Side-chain changes in a minibinder against a Streptomyces MafI family immunity protein

Target, the MafI family immunity protein: MAALLGDSPLASEAVITDVRDLLSHGEEALAFDTMCSWIYEDALPLTRQFHARLVALASEMETPTSVQRLDELLGD

Starting minibinder, 76 residues: MRRPYRVYLRKTNRLVERAKSNGIVDEEFNRLASELYEAVEKIKNASEEVLEELKKEYRKVFKELLSYVVRKRKRQ

Modelled complex:
């Protein structure tokens, strides 16, 4: 999870800090969902490789709705 | 940025749902949750001039609720 956040397209330090705070409290699934939600709402572009990492982690956490519609952010 | 309040609302719902599934539904929890949903509503209706201050208020109340939930879970 932490490595995924570091590689993410998120640019706002406030958002990154919020996600890390959730991780520090042991709320890994909530942290992951929050990161994905910001990516979606800010329409941040994703590489296919990063999107695949997101989908894999969502499956591992049994939270597939966290990555719902993120495939819409893939580049050409 | 499209609709930042939707991220705050989703994040709030997920924390509240996790707390309830762990049996944390006492009076202090209800008060903090109510304050947090009020903060989300303020962000939803905010003008640009006050939006950043309202986000800071949300973060403060969210951290209070998160800390409370974590403490109650450890005592169980």

The site was a largely helical surface where the target's Leu22, His25, Leu30, Thr34 and Trp38 offered packing among the acidic Asp18, Glu27, Asp33 and Glu41. The binder met it with helices 1 and 3. All structures and effects on binding were computed, with a model scoring each interface, and none was measured. Each step changed the baseline, meaning the best design up to that point. Residues below belong to the binder unless assigned to the target.

Step 1, Tyr8→Glu + Arg10→Lys + Phe62→Tyr, was predicted to weaken binding and was not kept. In helix 1, Tyr8 had packed against target Trp38, which Glu8 hardly reached. Lys10 preserved the salt bridge to target Asp33 and the hydrogen bond to target Ser37, but not arginine's packing. Tyr62, in helix 3, still rested on target Leu22. Exchanging an aromatic ring for a carboxylate at this acidic site plausibly contributed.

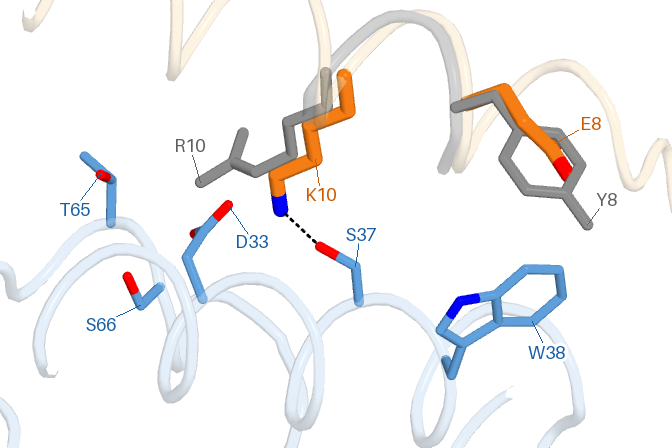
Arg10→Lys and Tyr8→Glu near target Asp33, Ser37 and Trp38, with old side chains gray, new ones orange and target residues blue. In every panel, a dashed line is a polar contact in that particular model; a bond that most other predictions lack is treated as absent in the text.

In step 2, Arg10→Tyr + Arg14→Gln + Lys63→Gln, predicted affinity fell sharply, and the starting design remained the baseline. Both helix 1 arginines had formed salt bridges with target Asp33, and Lys63 in helix 3 with target Asp21. The variant could not be placed reliably, perhaps because so much complementary charge disappeared at once.

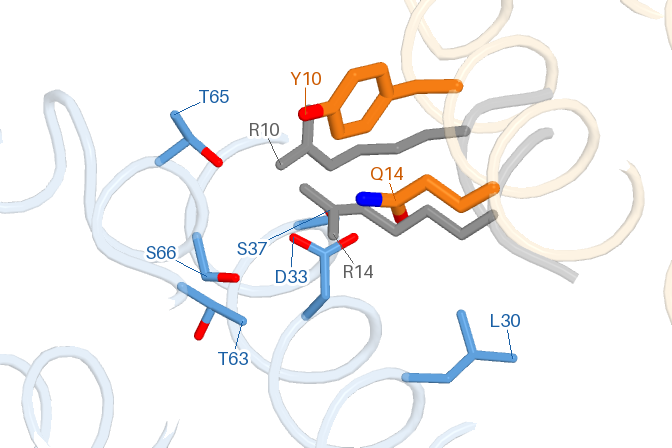
Arg14→Gln and Arg10→Tyr with target Leu30, Asp33, Ser37 and Thr65.

Step 3, Tyr8→Phe + Lys11→Ile, was predicted to strengthen binding greatly and became the baseline. Both helix 1 positions kept their partners, Phe8 lying against target Trp38 and Ile11 against target Thr34. Elsewhere, Leu15 gained packing with target Leu30, Leu66 reached target Leu22, and Arg3 made a backbone hydrogen bond to target Glu41. A less polar helix face may have seated better, although the credit could not be divided between the changes.

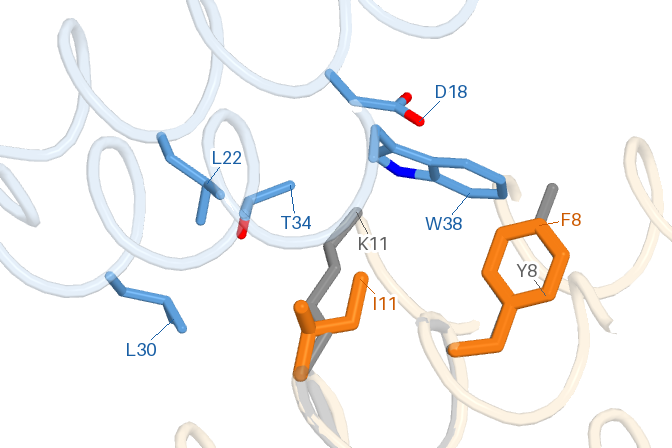
Lys11→Ile and Tyr8→Phe with target Leu30, Thr34 and Trp38.

Step 4, Arg14→Leu + Val25→Thr + Arg71→Glu, was inferior by the score and was discarded. Leu14 still packed against target Leu30 and Asp33 but could not form arginine's salt bridge, and Arg18 lost its packing with target Glu27. Neither loop position 25 nor helix 3 position 71 steadily touched the target, though either could have acted indirectly.

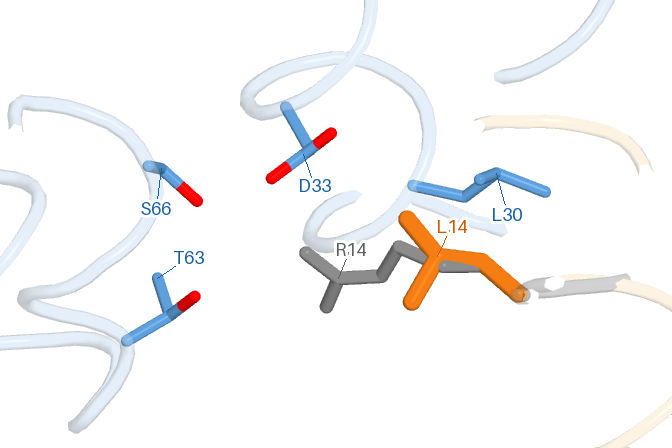
Arg14→Leu beside target Leu30 and Asp33.

Leu15→Gln + Lys63→Leu, in step 5, was predicted to be strongly deleterious and was dropped. The binder adopted a different pose. Whereas Leu15 had packed against target Leu30, Gln15 only grazed the region around target Trp38. Position 63 moved from the fringe of target Asp21 onto target Asp33. Losing the leucine pairing may have helped dislodge helix 1.

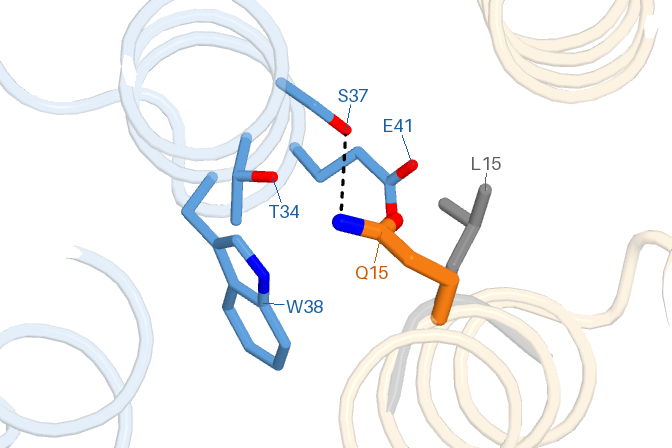
Leu15→Gln near target Thr34, Ser37, Trp38 and Glu41, with the old binder superposed on the new pose.

Step 6 introduced Arg6→Ser + Ile11→Pro + Arg14→Tyr, and predicted affinity fell steeply, leaving the baseline unchanged. No dependable pose emerged. Arg6 had only brushed target Glu41, but Ile11 had covered target Thr34 and Arg14 had paired with target Asp33. Proline lacks a backbone amide hydrogen and probably disturbed helix 1 in the middle of its binding face.

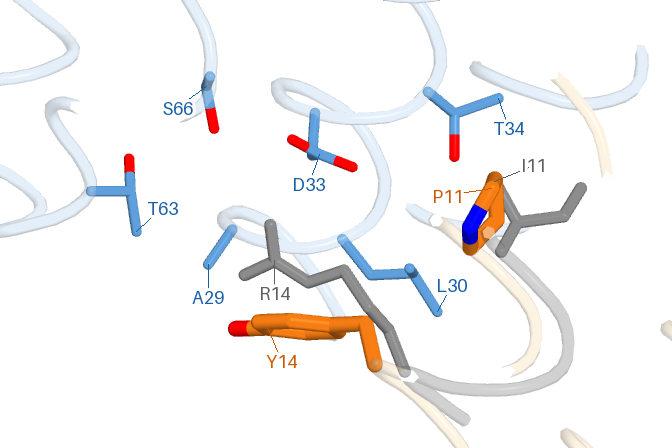
Arg14→Tyr and Ile11→Pro with target Leu30, Asp33 and Thr34.

Step 7, Arg3→Gln + Leu15→Val + Phe62→Val, was far inferior by the score and was rejected. Its placement was uncertain. In the baseline, loop residue Arg3 made a backbone hydrogen bond to target Glu41, while Leu15 and Phe62 met target Leu30 and Leu22, respectively. Valine is hydrophobic but may have been too short to reach either leucine.

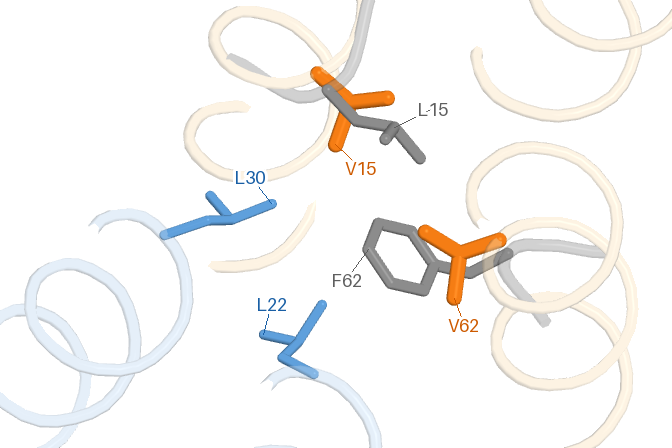
Leu15→Val and Phe62→Val with target Leu22 and Leu30.

With Arg14→Lys + Arg59→Lys in step 8, predicted affinity fell and the baseline stood. Lys14 kept the packing against target Leu30 and Asp33 but lost the salt bridge. Conversely, Lys59 in helix 3 kept the salt bridge to target Asp18 but lost the packing. Arg3's bond to target Glu41 also disappeared. Conserving charge was evidently insufficient to reproduce the contacts of arginine's longer, flat-ended side chain.

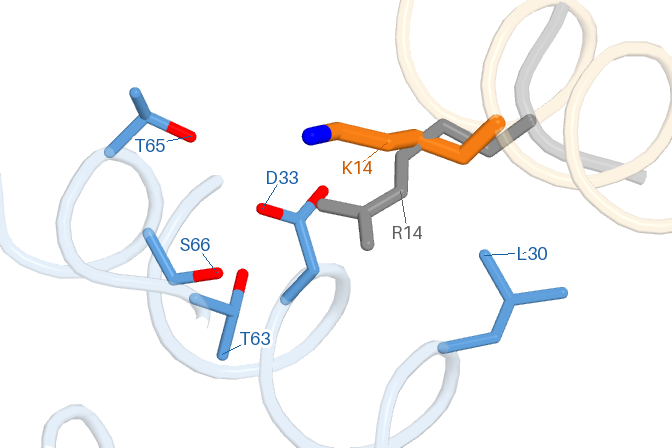
Arg14→Lys with target Leu30, Asp33 and Thr65.

Step 9, Arg3→Tyr + Arg59→Lys, was predicted to weaken binding greatly and was set aside. Tyr3 lost the backbone hydrogen bond and scarcely met target Glu41, while Lys59 again bridged to target Asp18 without packing. Arg14 and Arg18 stopped packing against target Leu30 and Glu27, respectively. New contacts from Arg2 to target Asp42 and from Leu66 to target Glu27 apparently did not compensate.

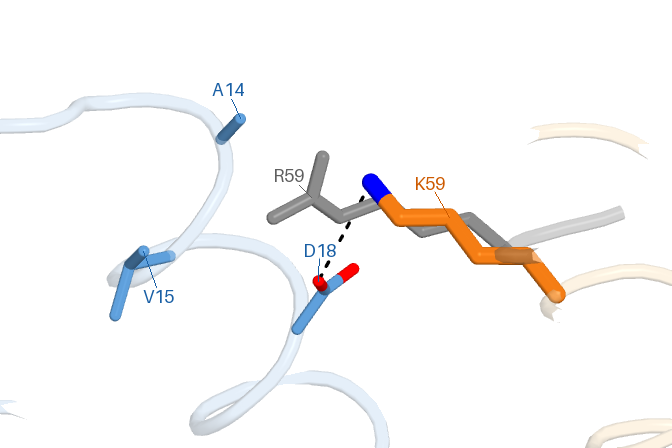
Arg59→Lys with target Ala14, Val15 and Asp18.

In step 10, Arg10→Lys + Leu66→Ala was predicted to be highly deleterious and was not adopted. The model found no reliable binding mode. Arg10 had engaged target Asp33 and Ser37, and Leu66 in helix 3 had spanned target Leu22 and His25. Lysine had preserved those polar contacts in step 1, making truncation of Leu66 the likelier cause, though it was not tested alone.

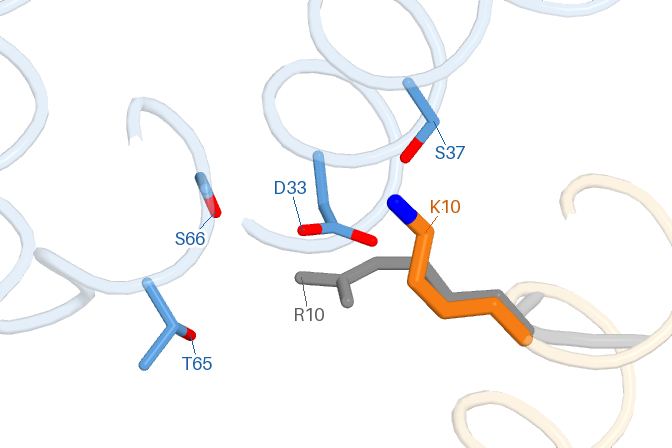
Arg10→Lys near target Asp33 and Ser37, with the variant superposed on the earlier design's pose.

Step 11, Arg3→Phe + Leu15→Arg + Phe62→Ser, lowered predicted affinity sharply and was discarded. In a rearranged complex, position 3 left target Glu41 for target Glu27 and Leu30, and position 15 left target Leu30 for target Trp38. Ser62 had no stable partner in place of target Leu22. Polar side chains at 15 and 62 probably suited the target's two leucines poorly.

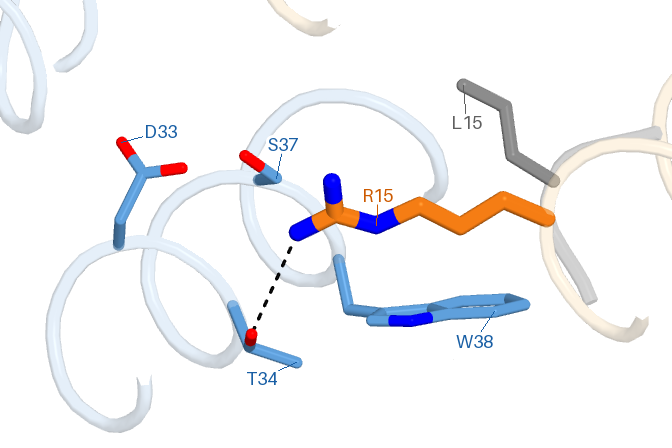
Leu15→Arg near target Thr34 and Trp38, with the old binder superposed on the new pose.

Arg14→Met + Arg59→Phe, in step 12, was far inferior by the score, so the baseline held. The changes removed the charges that paired with target Asp33 and Asp18, and the pose became uncertain. Losing an electrostatic anchor from each binding helix may have been more than added hydrophobic surface could offset.

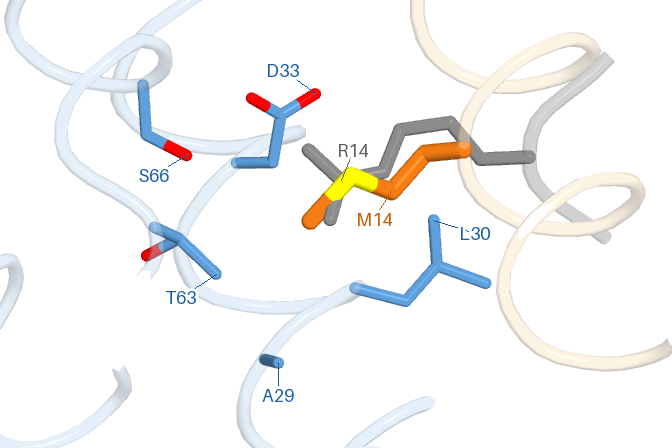
Arg14→Met with target Ala29, Leu30 and Asp33.

Step 13, Phe8→Trp + Val70→Asn, was predicted to weaken binding and was not retained. Trp8 packed against target Trp38 as phenylalanine had, gaining no new partner from its larger ring. In helix 3, Asn70 largely gave up valine's contact with target His25, the more visible explanation for the decline.

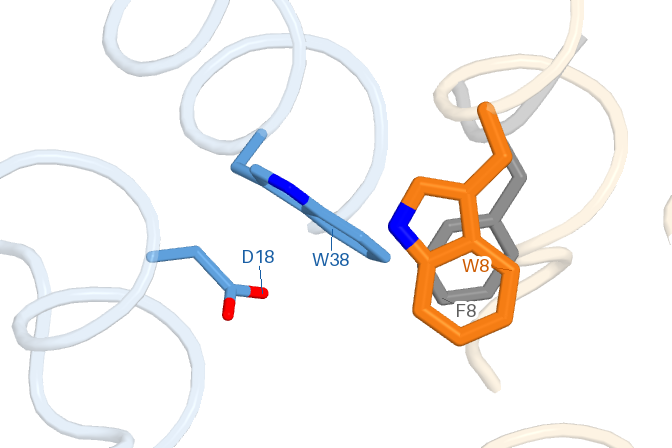
Phe8→Trp with target Asp18 and Trp38.

In step 14, Met1→Ser + Arg14→Leu + Ser21→Ala, predicted affinity rose, and the variant replaced the step 3 design as the baseline. Leu14 again kept the packing against target Leu30 and Asp33 without the salt bridge. Ser1 came marginally into contact with target Glu41. Position 21 had no steady partner, although alanine may have stabilized helix 1. Because Arg14→Leu also appeared in step 4, the accompanying changes accounted for the opposite outcomes. Leucine was thus tolerated, but not shown to help by itself.

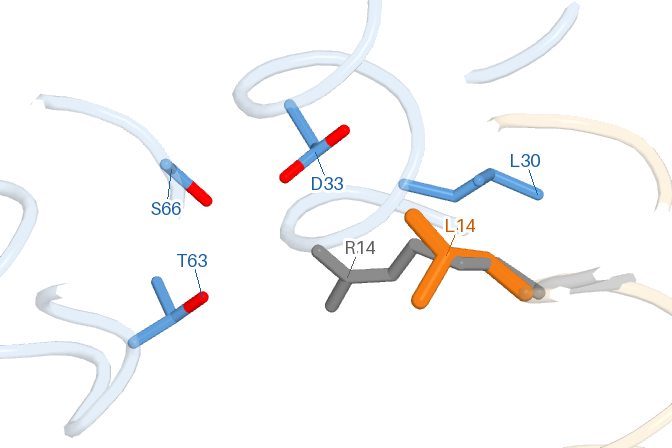
Arg14→Leu with target Leu30, Asp33, Thr63 and Ser66.

Step 15, Arg6→Tyr + Leu14→Gln + Leu15→Val, was predicted to be deleterious and was dropped. Tyr6 forfeited the salt bridge that Arg6 made with target Glu41 in this baseline, and the shorter Val15 hardly reached target Leu30. Gln14 maintained its predecessor's packing and added a hydrogen bond to target Asp33, seemingly too little to cover those losses.

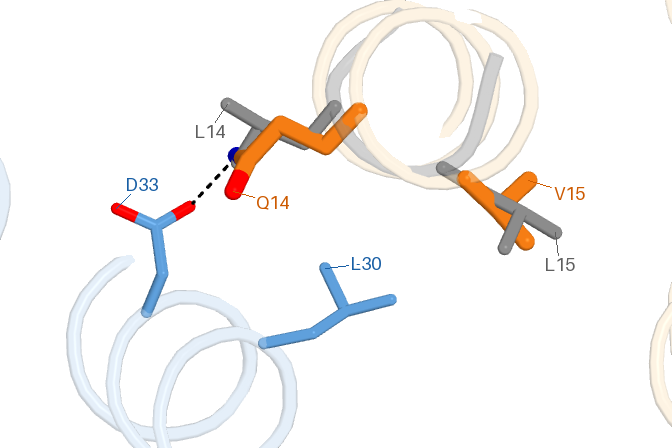
Leu14→Gln and Leu15→Val with target Leu30 and Asp33.

Step 16 combined Ser1→Arg + Leu66→His, and predicted affinity fell steeply, leaving the baseline in place. The variant could not be positioned with confidence. Ser1 had been peripheral, whereas Leu66 had lain against target Leu22 and His25. Together with step 10, this suggested that position 66 needed aliphatic bulk, which a polar imidazole did not supply.

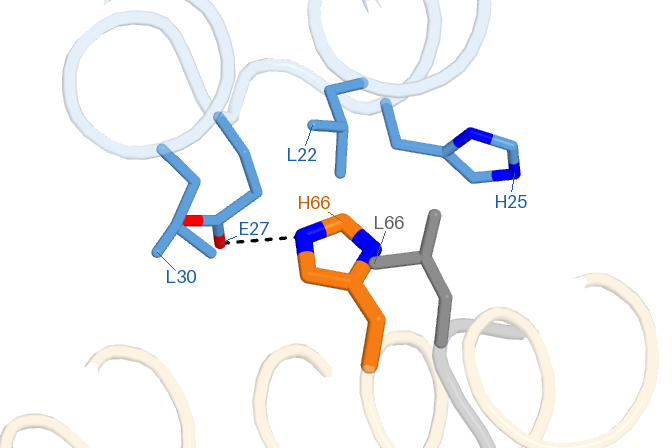
Leu66→His with target Leu22, His25, Glu27 and Leu30.

Step 17, Val50→Ala + Lys55→Glu + Arg73→Lys, was superior by the score and became the baseline. All three changes lay in helix 3. Lys73 preserved arginine's salt bridge to target Glu27, and positions 50 and 55 had no lasting target contact before or after. The contacts did not explain the gain.

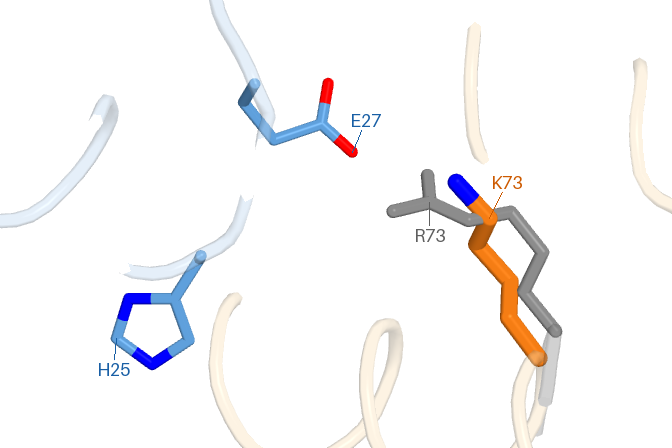
Arg73→Lys with target His25 and Glu27.

Val25→Thr + Ile43→Val + Lys60→Arg, in step 18, was predicted to weaken binding and was not kept. These positions, in a loop, helix 2 and helix 3, respectively, made no consistent target contact in either form, so any effect was presumably indirect. Val25→Thr had also accompanied the decline in step 4 but was never isolated.

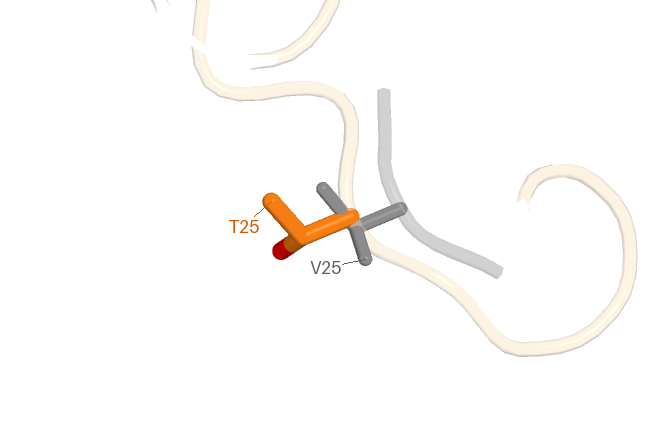
Val25→Thr, with no target residue near enough to be shown.

Step 19, Arg6→Gln + Val7→Leu + Leu14→Ala, was predicted to be strongly deleterious and was rejected. No trustworthy pose was obtained. Gln6 removed the charge facing target Glu41, and Ala14 removed most of the side chain that met target Leu30 and Asp33. Val7 had nestled among target Ser37, Trp38 and Glu41, where leucine may have been too large.

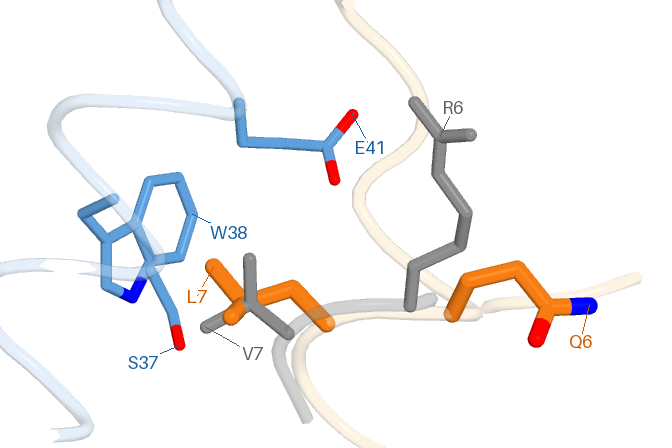
Val7→Leu and Arg6→Gln with target Ser37, Trp38 and Glu41.

The best design overall came from step 17 and carried Met1→Ser + Tyr8→Phe + Lys11→Ile + Arg14→Leu + Ser21→Ala + Val50→Ala + Lys55→Glu + Arg73→Lys. It was far superior to the start by the score, and its interface was modelled with confidence.

Final sequence: SRRPYRVFLRITNLLVERAKANGIVDEEFNRLASELYEAVEKIKNASEEALEELEKEYRKVFKELLSYVVRKKKRQ

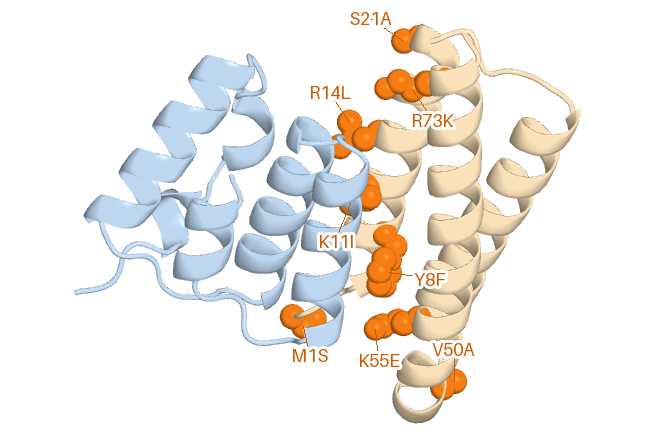
The whole final complex, with the target pale blue, the binder pale orange and side chains differing from the start as orange spheres.

For this target, the predictions favored a hydrophobic binding face bordered by positive charge, although the grouped changes made each positional preference an inference. On helix 1, that meant compact Val7 and aromatic Phe8 against target Trp38, nonpolar Ile11 against target Thr34, and leucine's reach at position 15 for target Leu30. Position 14 accepted arginine or leucine over target Leu30 and Asp33. On helix 3, the favored residues were bulky, nonpolar Phe62 and Leu66 against target Leu22, with Leu66 and Val70 covering target His25.

Around this core, the best-scoring design paired Arg2, Arg6, Arg10 and Arg59 with target Asp42, Glu41, Asp33 and Asp18, respectively. Arg18 and Lys73 shared target Glu27, and Arg3 supplied a backbone hydrogen bond to target Glu41. The predictions disfavored designs with shortened or polar residues at 15, 62 or 66, an acid at 8, asparagine at 70, proline within helix 1, lysine replacing arginine at 10 or 59, or several salt bridges removed together.